# Exploring a nanobody's interface with holo-[acyl-carrier-protein] synthase

Our target is holo-[acyl-carrier-protein] synthase from Thermoprotei.

Here is its sequence: MGGRLILGVGVDIESVSRLRNIRASVRERMINRILTDKEKAYCLGRVDPYPCIVARFCVKEAFVKALGIKDSWSIPFRDVEVLGRPPTLSARGKAKEILDKLGAKKIHISLSHTSDYAVAMVIIEG

And here is the starting nanobody, numbered sequentially along the chain: QVQLQESGGGLVQAGGSLRLSCAASGIDFSIVPVAWYRQTPGKQRERIAIINLLGSPTYVDSVKGRFTISRDDAKNTMYLQMNSLIPEDTAVYYCNLRDEDDDELLDFWGRGTQVTVSS

In silico complex, binder last:
């Protein structure tokens, strides 16, 4: 039990439509900017990969929101990786530096999607 | 070389409208988030609107409902439609994009365009 402190909460919801409908060459470049290689392999192995990809984007956006950063672009997408069953968030680089500075001890995530939308929530606990 | 060129600023009466443009070269607009910032003298630069990588726009409360950010990927150009302008909107407006190259964040800024709203 002990005292637990919520350092931040973030949520993000996104339509899958742009990723699904944009030209394939542009889509591939977008995926490479959002996902780590492991996340890409996981999502692209699914029958419909786009909700999987957008859900991970939602986690990464929700993570930045939970940090309370004025500029949501201050952390590279690939500094954050979402893998496993149930999915968990790991951080490196700038993301890890900020978590360490905040005294973060545990990060909780939840995500869900339909064919058309994805949503994710991130809670940072200290 | 990434270059950003704003246009469309100027003097307008309160209640009026302006449309700002930001043309980009040296980078593909379609694969980066794009934003508008503004700055009044003596204050920090404020992000007022952003389109994220998936195309979702977000606005600060002070401009919500009055300003619309958009982009035209084919023209590599971003816009800010500003309606129902008030004197508090007077500022230098900057377009911004942020690229990510091998885990490094690279910020690119325009030179800014002055918007002056007279009462």
């Amino acid at each position: 039990m002990g005292g637990r402190l919520i350092l931040g909460v973030g949520v993000d919801i996104e339509s899958v439509s742009r990723l699904r409908n944009i030209r394939a060459s542009v889509r591939e470049r977008m995926i490479n900017r959002i996902l780590t290689d492991k996340e890409k392999a996981y999502c692209l192995g699914r029958v419909d990969p786009y909700p999987c990809i957008v859900a991970r984007f939602c986690v990464k956006e929700a993570f930045v929101k939970a940090l309370g950063i004025k500029d949501s672009w201050s952390i590279p997408f690939r500094d954050v990786e979402v893998l496993g069953r149930p999915p968990t968030l790991s951080a490196r680089g700038k993301a890890k530096e900020i978590l360490d500075k905040l005294g973060a001890k545990k990060i909780h995530i939840s995500l869900s999607h339909t064919s058309d939308y994805a949503v994710a929530m991130v809670i940072i606990e200290g | 070389q990434v270059q950003l060129q704003e246009s469309g600023g100027g003097l307008v009466q309160a209640g009026g409208s302006l449309r700002l443009s930001c043309a980009a070269s040296g980078i593909d607009f379609s694969i980066v988030p794009v934003a508008w910032y503004r700055q009044t003298p003596g204050k920090q630069r404020e992000r007022i609107a952003i389109i994220n990588l998936l195309g979702s726009p977000t606005y600060v409360d002070s401009v919500k409902g009055r300003f619309t950010i958009s982009r035209d990927d084919a023209k590599n150009t971003m816009y800010l439609q500003m309606n129902s302008l008030i004197p508090e909107d007077t500022a230098v407006y900057y377009c911004n994009l942020r690229d990510e190259d091998d885990d490094e964040l690279l910020d690119f800024w325009g030179r800014g365009t002055q918007v002056t709203v007279s009462s």

Nothing here is measured: every structure and every outcome is a computational prediction.

## I31L+P33T+V34A

Our first mutant, I31L+P33T+V34A, shows essentially unchanged predicted binding. All three swaps sit in the binder's CDR1 loop. Leucine at 31 keeps isoleucine's packing against target R29 and R33 and adds V26 and M30, but drops a backbone hydrogen bond to R33. Threonine at 33 gives up proline's contact with target W73. Gains and losses may cancel, and the starting design remains the parent sequence, the one we build on.

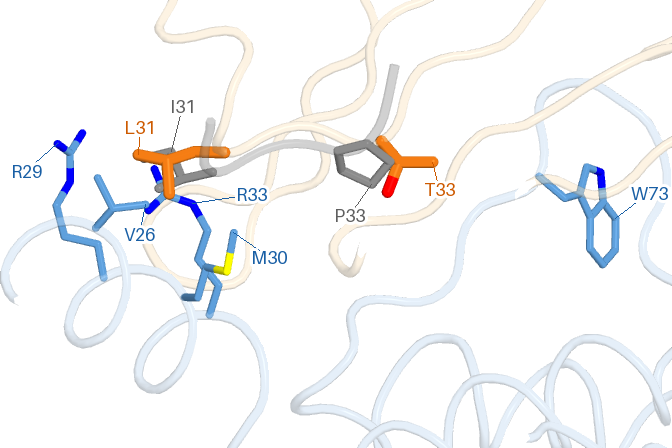
I31L and P33T near target V26, R29, M30, R33 and W73, with old side chains gray, new ones orange and target residues blue. The close-ups each come from a single predicted structure, whose polar contacts are dashed; the text counts only contacts that most of the models share.

## P33T+L105I

The P33T+L105I mutant is predicted to engage the target more strongly than the parent sequence does. Binder position 33 again lets go of target W73, while isoleucine at 105, in CDR3, covers target S74, I75 and P76 just as leucine did. The gains lie elsewhere: binder I31 and L53 reach target M30, and binder D103 meets target R78. Perhaps the loops settle more snugly. Both swaps carry forward.

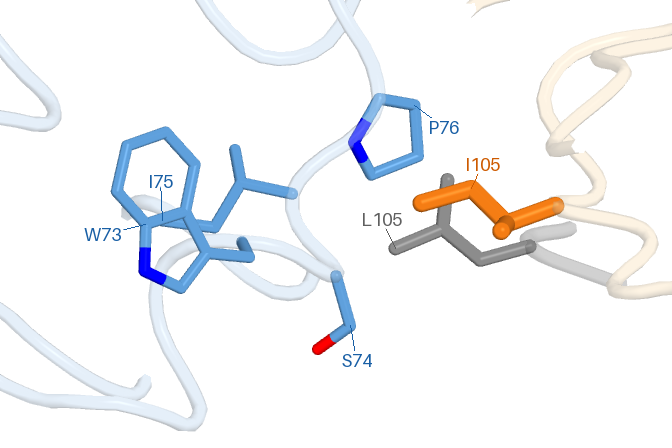
L105I beside target W73, S74, I75 and P76.

## E100I+I105L

Under E100I+I105L, predicted binding is impaired. In CDR3, E100 hydrogen-bonds through its backbone to target R33 and also bonds to the backbone of target F77. Isoleucine, with no polar side-chain group, keeps only the packing against target P76. The restored leucine at 105 finds no lasting contact, and binder D103 loses target R78. Either swap could be responsible, and we keep neither.

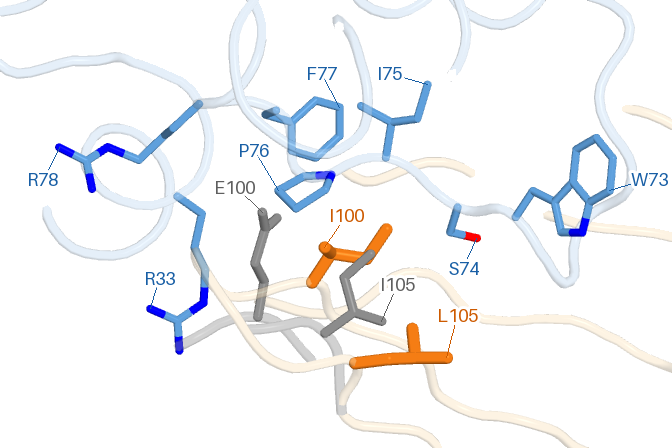
E100I and I105L with target R33 and the stretch from W73 to R78.

## I31V+L53T+D103T

With I31V+L53T+D103T, predicted affinity decreases sharply. The smaller valine at 31 no longer rests against target M30 and R33. Threonine at 53, in CDR2, loses leucine's hydrophobic contacts with target I34 and F57. And removing the charge at 103 ends salt bridges to target R78 and R92. Binder D102 picks up R78, but that apparently cannot offset losses in all three loops.

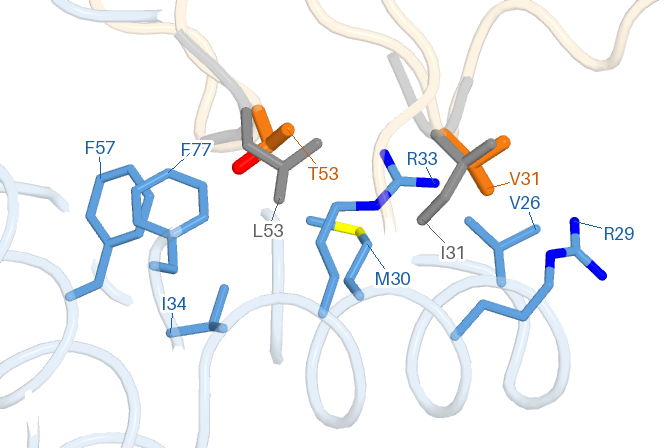
L53T and I31V among target R29, M30, R33, I34 and F57.

## L54F+G55S+D99F

L54F+G55S+D99F makes modelled binding much weaker. Phenylalanine at 54 actually touches more than leucine does, adding target R18, L19, M30 and I34 to E14, V54 and F57. But binder I31 and L53 both lose target M30, so the ring may be crowding its neighbors. Serine at 55, like glycine, only grazes target R18, and D99F removes a salt bridge to target R33. Notice that more contacts at one position need not mean a better interface.

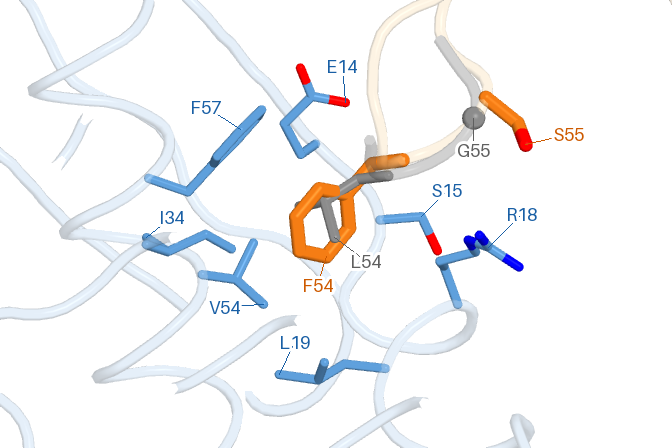
L54F and G55S with target E14, R18, L19, I34, V54 and F57.

## D99V+E100D+L106Y

In the D99V+E100D+L106Y mutant, the computed interaction is roughly preserved. Valine at 99 gives up the salt bridge to target R33, but this time binder D101 forms one, which may compensate. Aspartate at 100 loses target R33 while keeping the bond to the backbone of target F77. Neither residue at 106 makes a consistent contact. The parent sequence stays.

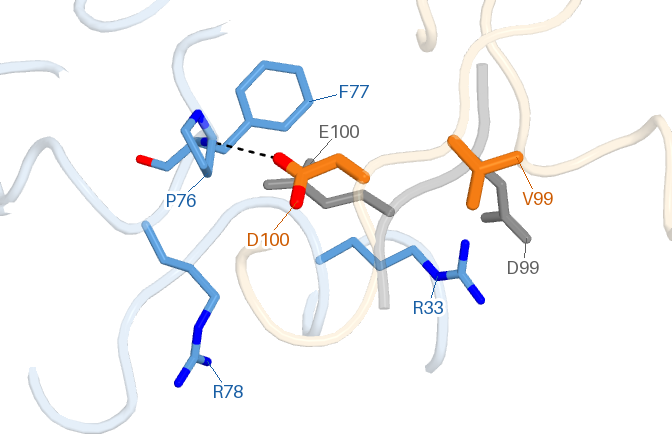
E100D and D99V near target R33, P76, F77 and R78.

## I31Y+L54N

The I31Y+L54N mutant shows far poorer predicted binding. It cannot be placed reliably on the target, so we reason from the old contacts. Tyrosine may be too bulky where binder I31 meets target R29, M30 and R33, and asparagine is a polar replacement for a leucine lying against target V54 and F57.

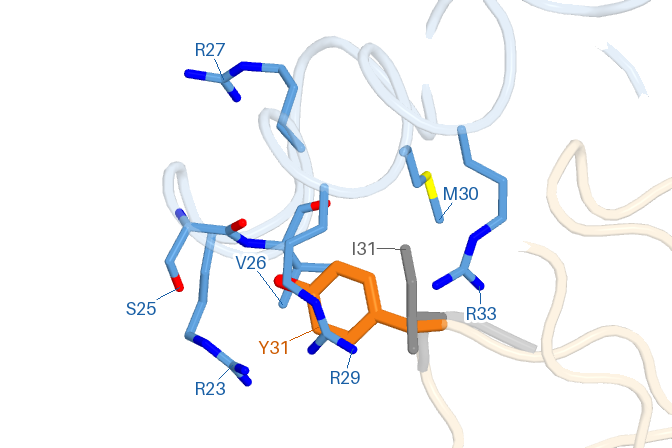
I31Y, overlaid on the parent sequence's pose, near target V26, R29, M30 and R33.

## I31L+E100D

The I31L+E100D mutant is expected to engage the target about as strongly as the parent sequence does. Both swaps are conservative. Leucine reproduces isoleucine's contacts with target R29, M30 and R33. The shorter acid at 100 sits against target P76 and F77, leaving target R33 to binder D101. This looks like an even trade, and it is not adopted.

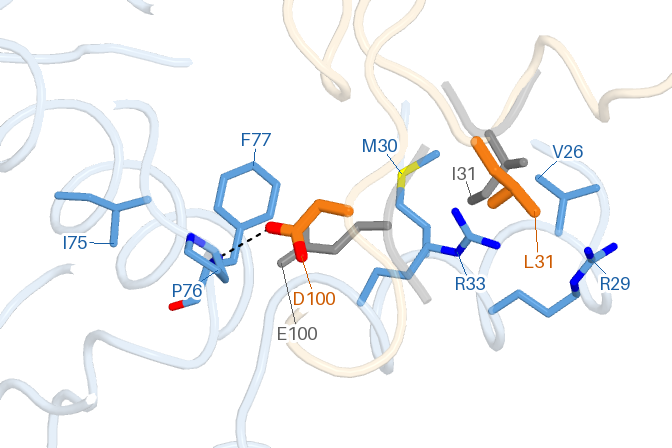
I31L and E100D with target R29, M30, R33, P76 and F77.

## F29L+I31L+E100D

Under F29L+I31L+E100D, predicted binding is improved. Binder L31 extends to target V26 but loses its backbone bond to target R33. Binder D100 keeps both of glutamate's hydrogen bonds, and D101 pairs with target R33, while binder D28 parts from target R29.

Only F29L separates this mutant from the previous one, so it tips the balance in this setting. Yet neither residue at binder position 29 holds a target contact, so the effect is presumably indirect, perhaps through the shape of CDR1. All three swaps join the parent sequence.

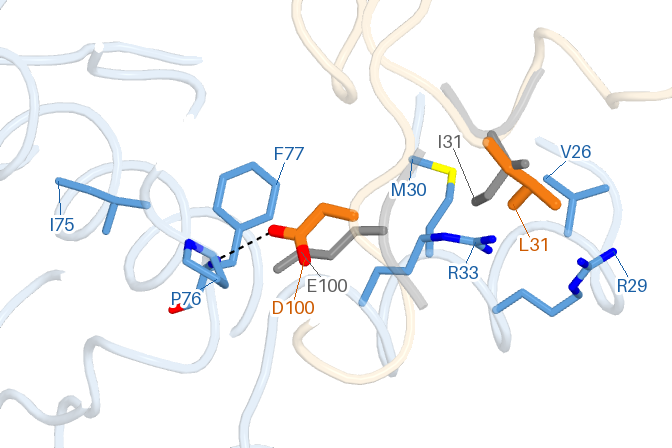
I31L and E100D beside target V26, R29, M30, R33, P76 and F77.

## L31I+N52L+I105P

With L31I+N52L+I105P, computed affinity falls steeply, and no dependable pose emerges. Isoleucine at 31 is familiar from earlier designs, so suspicion falls on the other swaps. Leucine's side chain cannot replace the hydrogen bond from binder N52 to target E14, and proline at 105 may distort CDR3 where it lies along target S74 to P76.

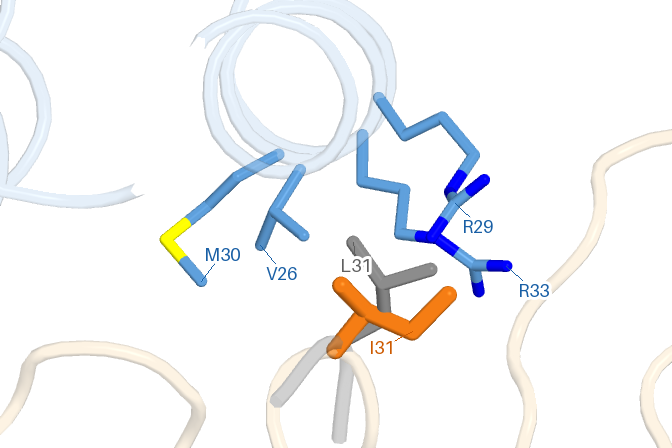
L31I next to target V26, R29, M30 and R33.

## L53I+D103G

L53I+D103G makes predicted binding weaker. Isoleucine at 53 stays against target I34 and F57, trading M30 for F77. Glycine at 103 has no side chain to continue the salt bridges to target R78 and R92. That lost charge is a plausible cause, although we never see either swap alone.

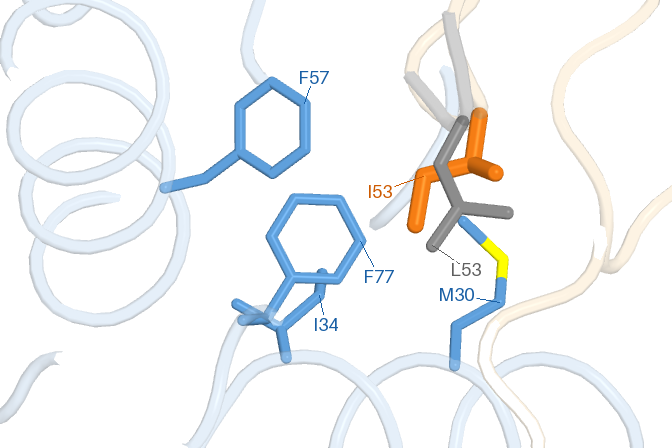
L53I among target M30, I34, F57 and F77.

## L31F+L54M+S56D

In the L31F+L54M+S56D mutant, the modelled interaction is greatly weakened, and the binder's placement is uncertain. In the parent sequence, S56 hydrogen-bonds to target E14, so an aspartate there would probably face a like charge. The other swaps reshape two leucines that pack against the target's helices, and may contribute too.

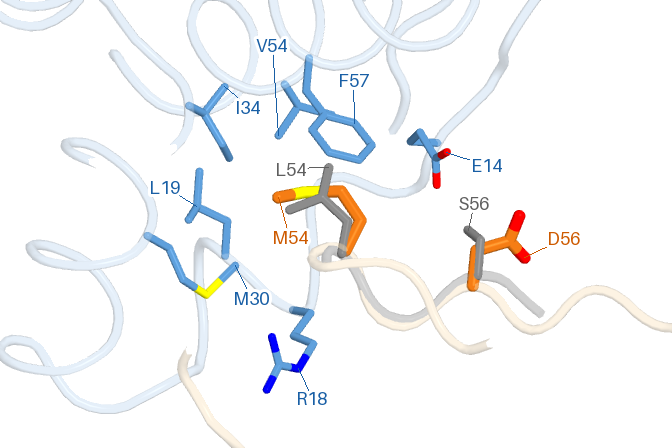
L54M and S56D near target E14, R18, V54 and F57.

## L31E+L54Q+D99Q

The L31E+L54Q+D99Q mutant shows much poorer computed binding, with no trustworthy structure to inspect. You might expect glutamate at 31 to suit target R29 and R33, but the leucine it replaces also covers the hydrophobic V26 and M30. Glutamine at 54 likewise makes a packing residue polar, and at 99 it removes a charge paired with target R33.

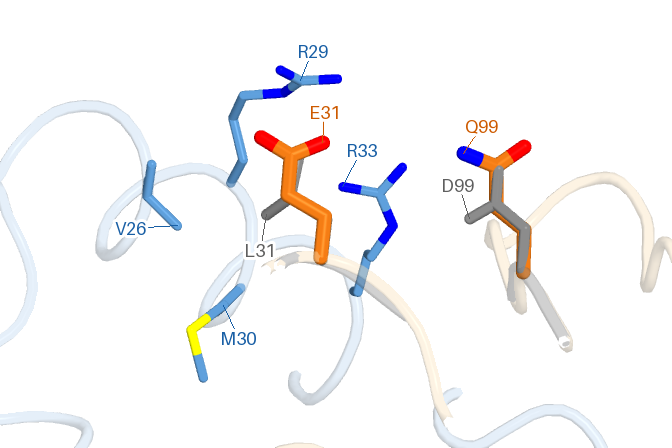
L31E and D99Q, superimposed on the parent sequence's pose, with target V26, R29, M30 and R33.

## D28N+L31A+T33N

The D28N+L31A+T33N mutant is predicted to engage the target far less strongly than the parent sequence does. Binder D28, by now paired with target R23, loses that salt bridge on becoming asparagine. Alanine at 31 gives up packing against target V26, M30 and R33, likely leaving that surface poorly covered. Asparagine at 33 does reach target W73, but apparently cannot make up the difference.

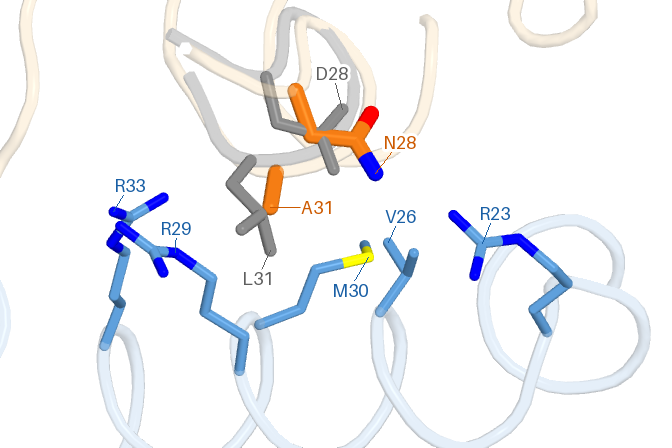
L31A and D28N beside target R23, V26, R29, M30 and R33.

## S30D+N52L+G55F

Under S30D+N52L+G55F, predicted binding is severely impaired, and the pose is unresolved. N52L again removes a hydrogen-bonding partner of target E14. Binder S30 bonds to target R18 through its backbone and binder G55 just brushes that arginine, so a large ring at 55 might obstruct the site. We cannot separate the three effects.

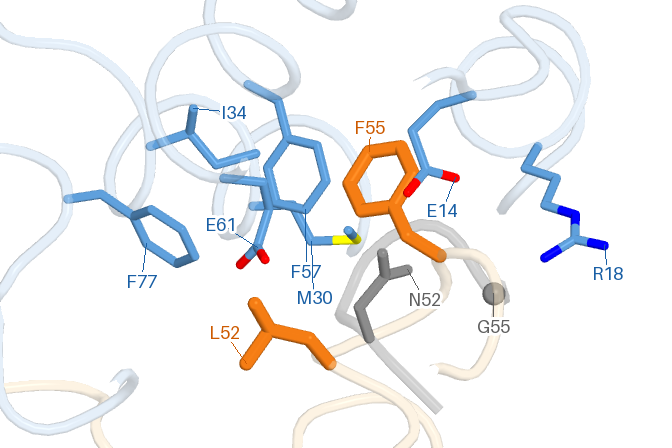
G55F and N52L with target E14, R18, F57 and E61.

## V34G+G55D+I105V

With V34G+G55D+I105V, predicted affinity increases. Where glycine hardly reaches target R18, aspartate at 55 lies against it and forms a salt bridge. Valine at 105 keeps target S74 and P76 while releasing I75, and binder position 34 has no stable contact before or after. The new charge pair is the most visible explanation, though it is not tested alone. We carry all three forward.

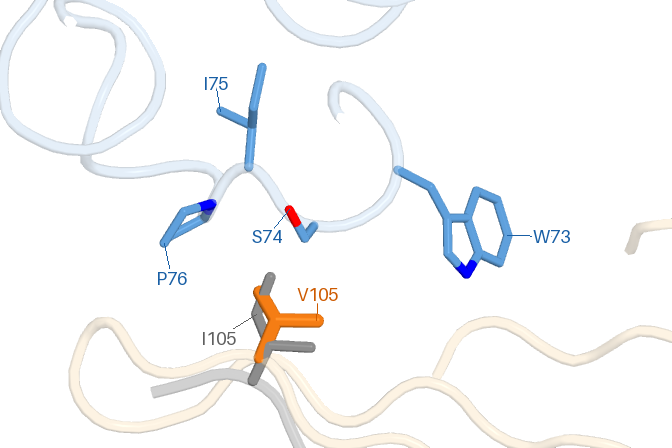
I105V alongside target W73, S74, I75 and P76.

## L53E+V105L

L53E+V105L makes modelled binding far weaker. Glutamate at 53 keeps the backbone bond to target R18 but loses M30 and I34, and sits against target F57 and F77. Burying a charge beside those rings is probably costly. Binder S56 also loses its bond to target E14. Leucine at 105 regains target I75 without rescuing the mutant.

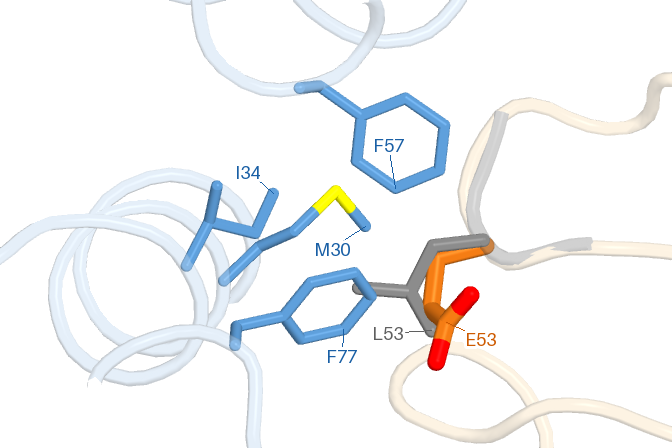
L53E among target M30, I34, F57 and F77.

## N52Q+L53P+S56A

In the N52Q+L53P+S56A mutant, the predicted interaction is drastically weakened, leaving no reliable pose. Glutamine lengthens one partner of target E14, and alanine strips the hydroxyl from another. Proline at 53 constrains a backbone that bonds to target R18 and offers less hydrophobic reach than leucine. Any of these could unseat CDR2.

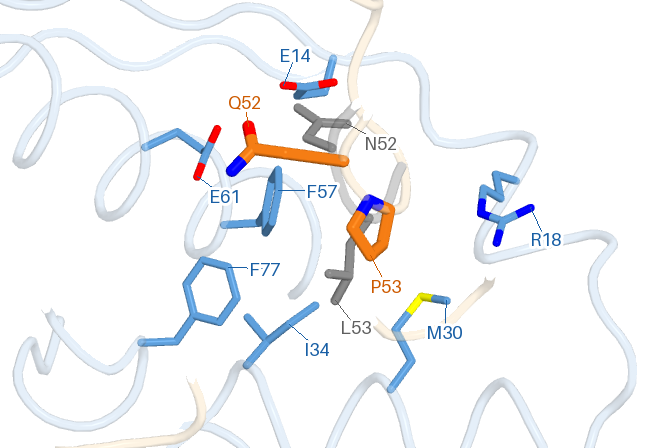
L53P and N52Q, laid over the parent sequence's pose, with target E14, R18, M30, I34 and F57.

## The resulting design

The best design is the one reached with V34G+G55D+I105V. Relative to the start it carries F29L+I31L+P33T+V34G+G55D+E100D+L105V. Its predicted binding is far better, and its interface is modelled with confidence.

Here is its sequence: QVQLQESGGGLVQAGGSLRLSCAASGIDLSLVTGAWYRQTPGKQRERIAIINLLDSPTYVDSVKGRFTISRDDAKNTMYLQMNSLIPEDTAVYYCNLRDDDDDEVLDFWGRGTQVTVSS

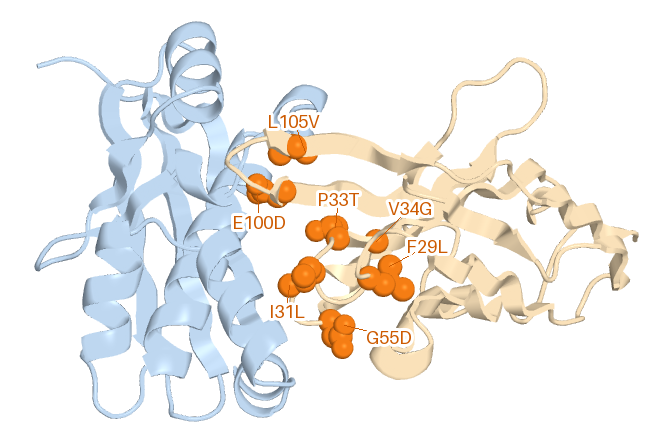
The whole final complex, with the target pale blue, the binder pale orange and side chains that differ from the start as orange spheres.

## What this target wants from a binder

First, the predictions favor medium-sized aliphatic side chains against the target's helices. Binder L31 covers target V26, R29, M30 and R33; binder L53 meets target M30, I34 and F57; and binder L54 meets target V54 and F57. In CDR3, valine or isoleucine at 105 suits the surface around target P76, while binder T33, R47, I50 and R98 surround target W73.

Second, they favor small, neutral hydrogen-bonding groups facing target E14, supplied by binder N52 and S56.

Third, they favor acids opposite the target's arginines: binder D55 and D73 for R18, D99 and D101 for R33, and D103 for R78 and R92. Either acid at binder position 100 can bond to the backbone of target F77. Positions away from the target can matter too, as F29L suggests.

The warnings are less certain, because the swaps come in groups. The predictions disfavor mutants that put aromatic, polar or much smaller residues at binder positions 31 and 54, make 53 polar or charged, disturb the partners of target E14, remove the acid at 100 or 103, or introduce proline at 53 or 105.